# Editing a nanobody against a Streptomyces DUF732 domain-containing protein

Target sequence: PKPSAAAPVKPATGNGIPSPDAGQQATLVRALRAVEPALVTKEDRAVSRARDVCTDIKGGKDAATVQRNARSRFEGGTVPSLTDDQAANIVTAVRSSFCG

Starting nanobody, numbered sequentially: QVQLVESGGGSVQAGGSLRLSCAASGNISSVLTWGWFRQAPGKEREGVAALVPVFGLTYYADSVKGRFTVSLDNAKNTVYLQMNSLKPEDTALYYCAASQRLLALTKAYDRLYQYWGQGTQVTVSA

Modelled complex:
Amino acid sequence: PKPSAAAPVKPATGNGIPSPDAGQQATLVRALRAVEPALVTKEDRAVSRARDVCTDIKGGKDAATVQRNARSRFEGGTVPSLTDDQAANIVTAVRSSFCG
Amino acid sequence: QVQLVESGGGSVQAGGSLRLSCAASGNISSVLTWGWFRQAPGKEREGVAALVPVFGLTYYADSVKGRFTVSLDNAKNTVYLQMNSLKPEDTALYYCAASQRLLALTKAYDRLYQYWGQGTQVTVSA
């Protein structure tokens, strides 16, 4: 007898942190690419990092801290050093696409 | 560096139309928000319209909503302000502005724009 393969995978919700739907993800990716194309080489990673930025926003951190963390979260690997303006733009992209 | 050159200003009677153009050159790939501002004699400069292409967002001041339309021609790197149903109160020096910031604003604040044109005069007679 073969059991049914019911994989009970529930979507992860990071303490009420929203996940973008397909349209919101397209908007996020388009905005991030305009800031720096390397930010979106792997879209799943970009979404994950954007959700971490959203966690900082919803956690009530001040604007300067949110911006510094956004830069740190997206720098590294193939991503060149980001300017303060680029970091601010990442925060805006997250707010405007899915985080609010 | 981004350079902005406005054109299309002039004199028109109330009810008329004008289209302002703003030709952009230089490091324009870094520009994420476009804006139009105006300054009437004796008044502070005010935001008139803004465009954030990646979000498909436009902003218009209440005083011009429904009469003015901002647009961007990416092929020509030119931003336009179509001004219809002009009123004497629209008389002002109009400035094109550009920002390297993504601005998801309900109001345009001039301190958020890094690059400015020289301005083009619009005069609307009664």

All structures and binding effects here are computed rather than measured, and may be mistaken.

## S30R

Binder Ser30, in CDR1, has no lasting contact with the target. What does a long, positive arginine do here?

Prediction: The edit stabilizes the modelled complex, and this mutant becomes the reference. The arginine finds no steady partner either, so contacts do not explain the gain.

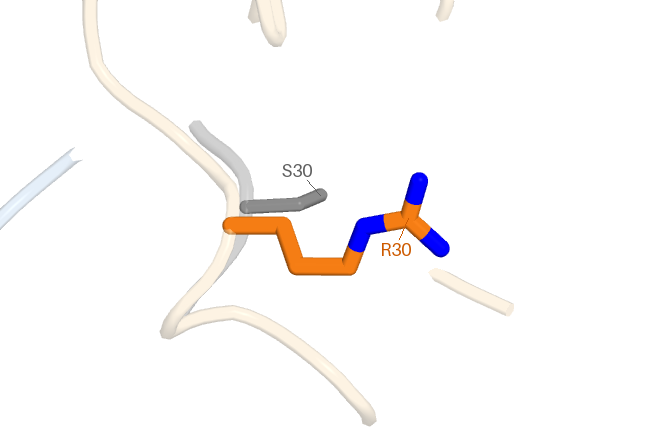
S30R, with the old side chain gray and the new one orange; target residues, blue elsewhere, are too distant to appear. Dashes in these pictures mark polar contacts in a single prediction; the discussion ignores those that don't recur across predictions.

## L32H

Binder Leu32, in CDR1, rests against target Ala34. How does a more polar histidine compare?

Prediction: Strong destabilization is expected, so the reference stays. His32 still meets Ala34, but the nanobody shifts. Binder Val54 loses its backbone hydrogen bond to target Arg30, and binder Phe55 trades target Thr27 and Ser96 for Asn89, Thr92 and Ala93. This rearrangement may be the cost.

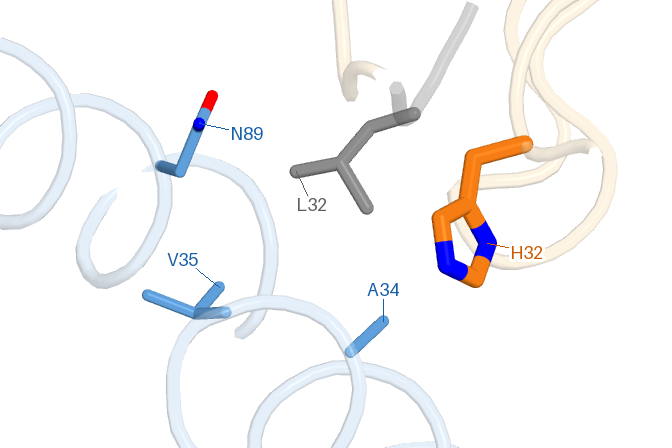
L32H beside target Ala34, Val35 and Asn89.

## S29E, L32V, F55H and L102G

Binder Ser29 grazes target Ala34, Leu32 leans on it, and Phe55 in CDR2 covers target Thr27, Ala31 and Ser96. In CDR3, Leu102 lies against target Asn89, Thr92 and Ala93, with a backbone hydrogen bond to Asn89. What happens when all four change?

Prediction: The set is predicted to destabilize the complex greatly and is dropped. No reliable binding arrangement emerges. Lost hydrophobic surface is a plausible cause, but no single edit can be blamed.

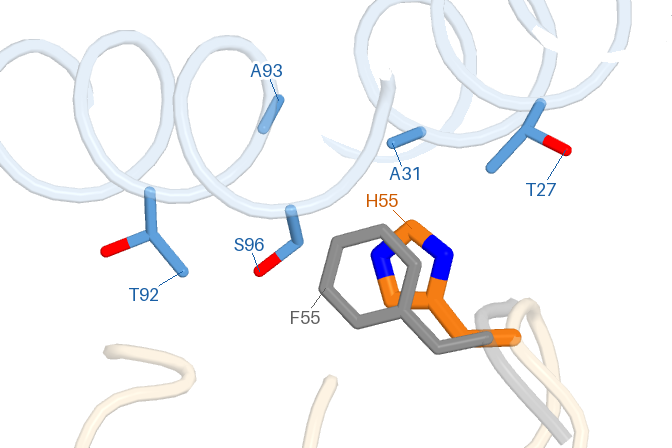
F55H, overlaid on the reference pose, with target Thr27, Ala31, Thr92, Ala93 and Ser96.

## R101Q

Binder Arg101, in CDR3, lies against target Asp85. What follows from substituting neutral glutamine?

Prediction: The computed complex is much less stable, and Arg101 stays. Gln101 only brushes target Asp85 and Asn89, suggesting that arginine's reach and positive charge suit this acidic spot.

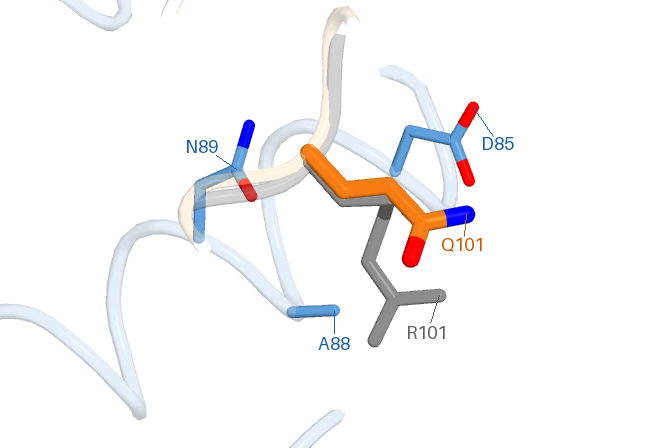
R101Q near target Asp85, Ala88 and Asn89.

## K107R

Binder Lys107, in CDR3, makes no persistent target contact. Does a different positive side chain matter?

Prediction: Modelled stability is essentially unchanged, and the edit is not kept. Arg107 also lacks a steady partner. Binder Arg101 gains a salt bridge to target Asp85, with no evident benefit.

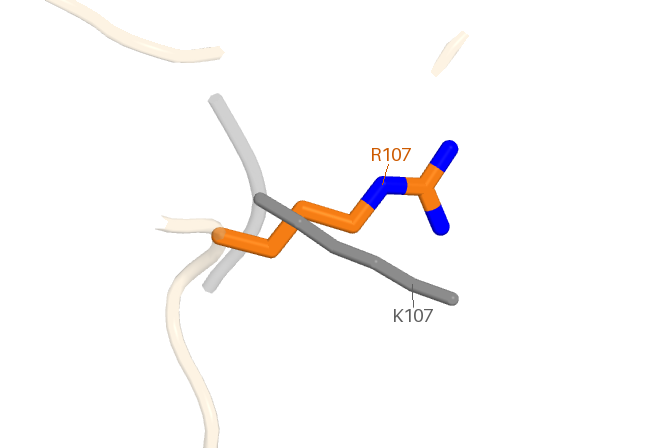
K107R, with no target residue near enough to draw.

## F55T

Binder Phe55 sits against target Thr27, Ala31 and Ser96. How does small, polar threonine fare in its place?

Prediction: Threonine is expected to destabilize the complex severely, leaving the reference as it is. The mutant cannot be placed confidently on the target, perhaps because threonine offers too little nonpolar surface.

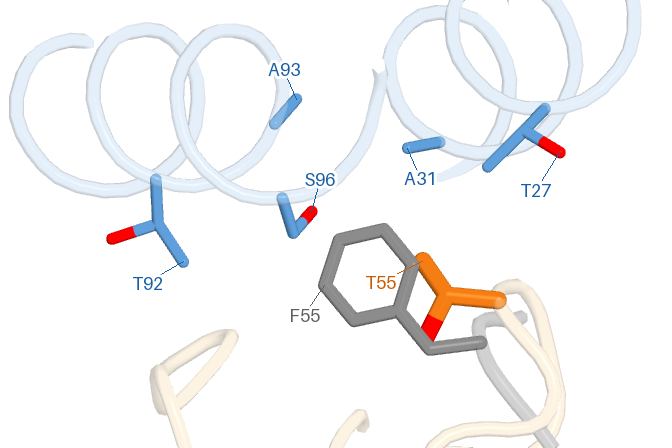
F55T with target Thr27, Ala31, Thr92, Ala93 and Ser96.

## F55L

The same binder ring, touching target Thr27, Ala31 and Ser96, now gives way to leucine. What does a smaller hydrophobic group do?

Prediction: Leucine is predicted to stabilize the complex and joins S30R in the reference. Of those contacts it keeps only Ser96, so added contact is not the explanation. It may fit more comfortably against the helices while remaining nonpolar.

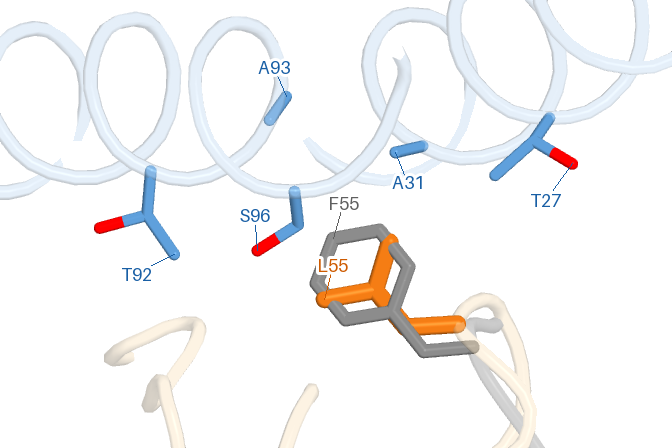
F55L with target Thr27, Ala31, Thr92, Ala93 and Ser96.

## L55Y, R101Y, L103H and A104M

Binder Leu55 meets target Ser96, and Arg101 meets target Asp85. In CDR3, Leu103 skims target Thr92, while Ala104 skims Thr92 and Ser96. What is the effect of three rings and a methionine?

Prediction: Together they sharply destabilize the modelled complex and are discarded. No dependable pose is found. Added bulk or the lost charge could be responsible, though the effects cannot be separated.

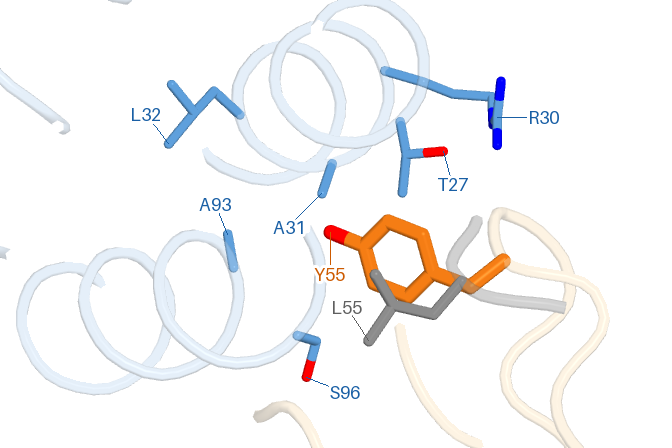
L55Y, overlaid on the reference pose, with target Thr27, Arg30, Ala31, Leu32, Ala93 and Ser96.

## Q100R

Binder Gln100, in CDR3, forms a backbone hydrogen bond with target Asn89. What does adding a positive charge change?

Prediction: Expected stability stays about level, so the reference retains Gln100. Arg100 preserves the backbone bond and adds a salt bridge to target Asp85. The cost of drawing charged groups out of water may offset their attraction.

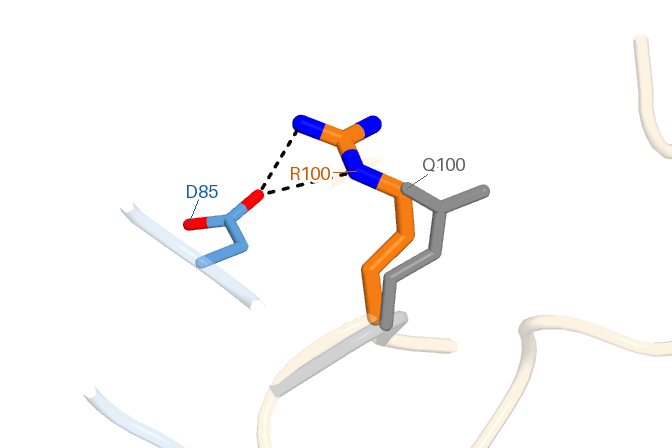
Q100R beside target Asp85.

## L32T

In the current reference, binder Leu32 touches target Ala34 and Asn89. How does the shorter threonine perform?

Prediction: A large destabilization is computed, and Leu32 remains. Thr32 hardly reaches Asn89 and loses Ala34, which binder Val54 now contacts. Threonine is probably too short to fill this space.

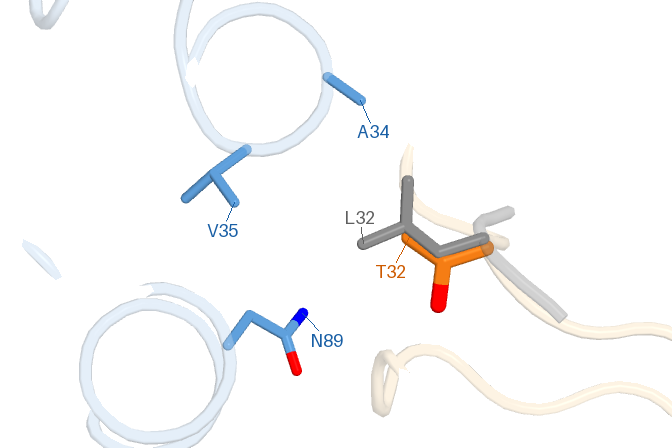
L32T near target Ala34, Val35 and Asn89.

## R101H

Binder Arg101 rests on target Asp85. What happens with histidine, a shorter side chain that can also donate hydrogen bonds?

Prediction: This edit is predicted to destabilize the complex heavily and is set aside. His101 touches Asp85 and even hydrogen bonds to it. Histidine is mostly uncharged, however, so this result and R101Q both suggest a need for charge or length.

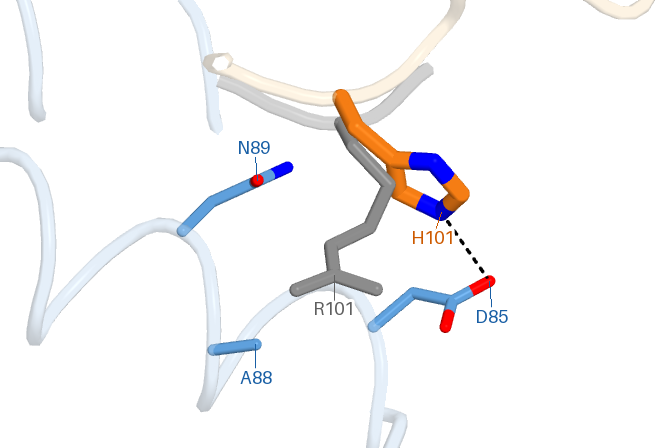
R101H near target Asp85, Ala88 and Asn89.

## L55R

Binder Leu55 contacts target Ser96. How does this site respond to arginine?

Prediction: The modelled complex is strongly destabilized, so leucine stays. The mutant has no trustworthy pose. A long, charged group probably suits this largely uncharged patch poorly.

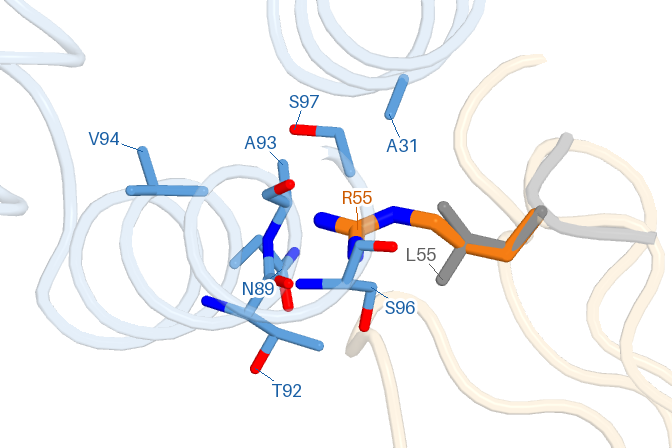
L55R, overlaid on the reference pose, with target Ala31, Asn89, Thr92, Ala93, Val94, Ser96 and Ser97.

## V54F

Binder Val54, in CDR2, nestles against target Arg30 and Ala31 and makes a backbone hydrogen bond to that arginine. What does a large aromatic ring do here?

Prediction: Phenylalanine is expected to destabilize the complex greatly and is not adopted. The binding geometry becomes uncertain, possibly because the ring crowds a place where the backbone approaches the helix closely.

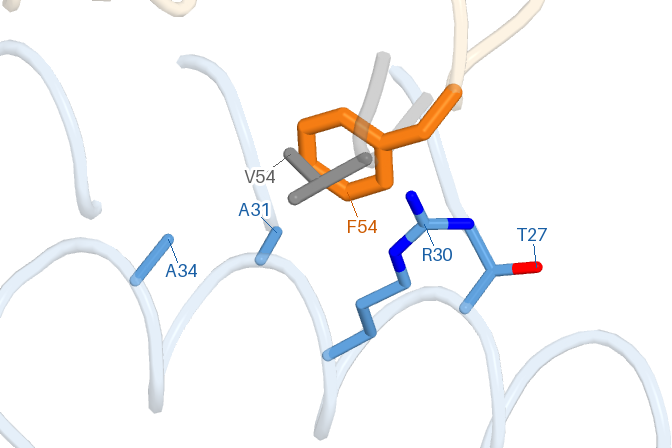
V54F with target Thr27, Arg30, Ala31 and Ala34.

## V54I

Binder Val54, against target Arg30 and Ala31, now grows by just one carbon. How does isoleucine compare?

Prediction: It too causes a large computed destabilization, and valine is retained. Ile54 keeps the backbone bond and the Ala31 contact but no longer packs against target Arg30. That modest change hardly explains so large a loss, though both substitutions point to a tight size limit.

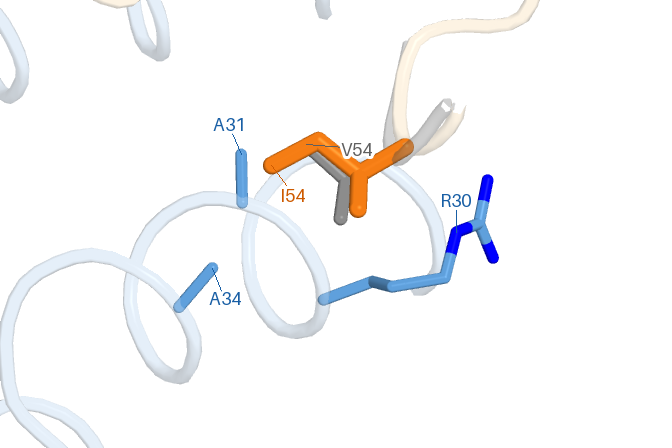
V54I with target Arg30, Ala31 and Ala34.

## R30S, L32H, Q100R and A104T

Binder Arg30 now lightly brushes target Val35, Glu36 and Gln86, and binder Leu32 touches target Ala34 and Asn89. Binder Gln100 has its backbone bond to Asn89, and Ala104 grazes target Thr92 and Ser96. What comes of restoring serine alongside these other edits?

Prediction: The combination is predicted to stabilize the complex and becomes the reference. Ser30 has no steady contact, His32 rests on Ala34, and Thr104 grazes the same residues as alanine. Arg100 keeps the backbone bond while packing against Asp85 and forming a salt bridge with it. Binder Val54 gains target Ala34 and binder Arg101 gains target Ala88, while binder Leu102 loses its backbone bond to Thr92 and its contact with target Ala93.

No edit can take the credit alone. Earlier, L32H was strongly unfavorable, Q100R was neutral, and arginine outperformed serine at binder position 30, so their effects appear to depend on the surrounding sequence.

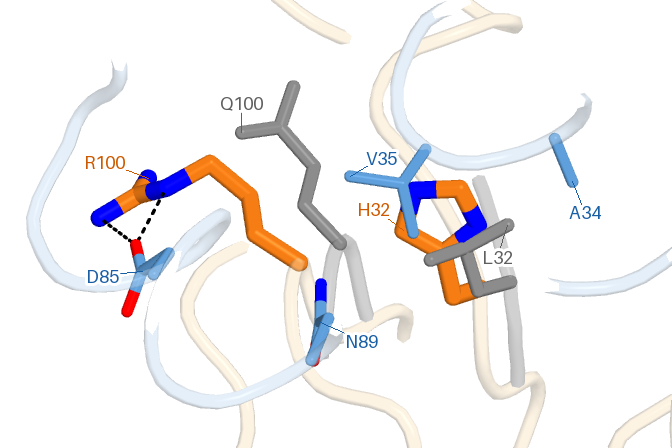
L32H and Q100R with target Ala34, Val35, Asp85 and Asn89.

## H32L, L55F, R100Q and A108V

Binder His32 touches target Ala34, Leu55 touches target Ser96, and Arg100 engages target Asp85 and Asn89. Ala108, in CDR3, has no regular partner. What happens when the first three revert and the alanine becomes valine?

Prediction: Substantial destabilization is expected, and the reference stands. The restored Leu32 meets Ala34, and Phe55 regains target Thr27 and Ala31. Gln100 keeps the backbone bond but loses Asp85, and the contacts of binder Val54 with Ala34 and Arg101 with target Ala88 disappear. Undoing the favorable F55L edit may contribute, but this mutant does not isolate it.

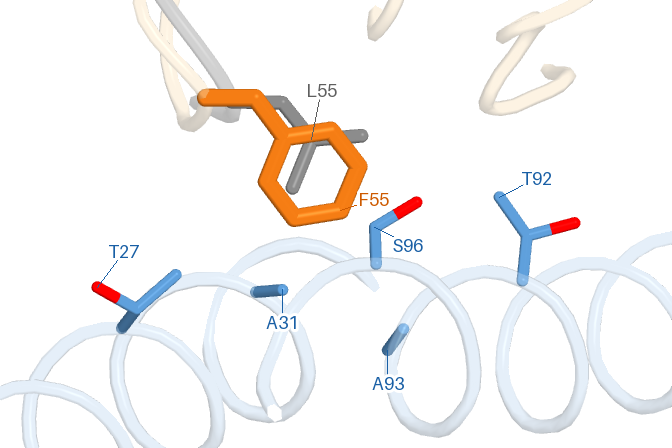
L55F with target Thr27, Ala31, Thr92, Ala93 and Ser96.

## The resulting design

The best design comes from the R30S, L32H, Q100R and A104T mutant. It differs from the start by L32H, F55L, Q100R and A104T, and its complex is predicted to be far more stable, with a confidently modelled interface.

Final sequence: QVQLVESGGGSVQAGGSLRLSCAASGNISSVHTWGWFRQAPGKEREGVAALVPVLGLTYYADSVKGRFTVSLDNAKNTVYLQMNSLKPEDTALYYCAASRRLLTLTKAYDRLYQYWGQGTQVTVSA

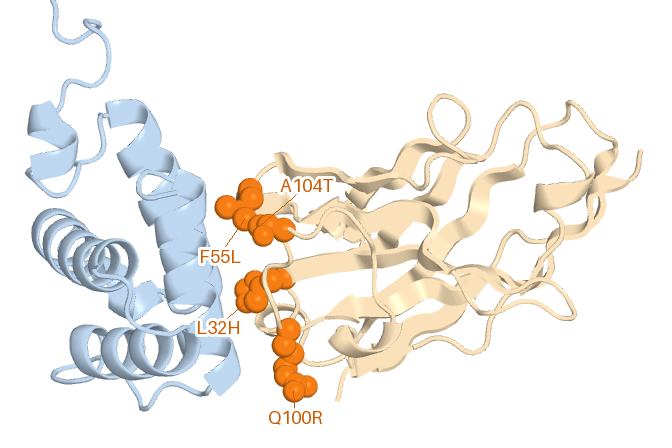
The whole final complex, with the target pale blue, the binder pale orange and side chains that differ from the start as orange spheres.

## What this target wants from a binder

The predictions favor compact hydrophobic side chains in CDR2. Val54 fits against target Arg30, Ala31 and Ala34, with a backbone hydrogen bond to Arg30, and Leu55 meets target Ser96. They disfavor isoleucine or phenylalanine at binder position 54, and threonine or arginine at 55.

In CDR3, they favor a long, positive Arg101 beside target Asp85 over glutamine or histidine. Binder Arg100 and Leu102 make backbone hydrogen bonds to target Asn89, and Leu102 adds nonpolar packing against Asn89 and Thr92, though it is never edited alone.

In CDR1, position 32 appears to need enough bulk to reach target Ala34, which threonine lacks. His32 and Arg100 are favored only as part of a combination, so avoid judging an edit outside its context or assuming that a new salt bridge or hydrogen bond will raise predicted stability.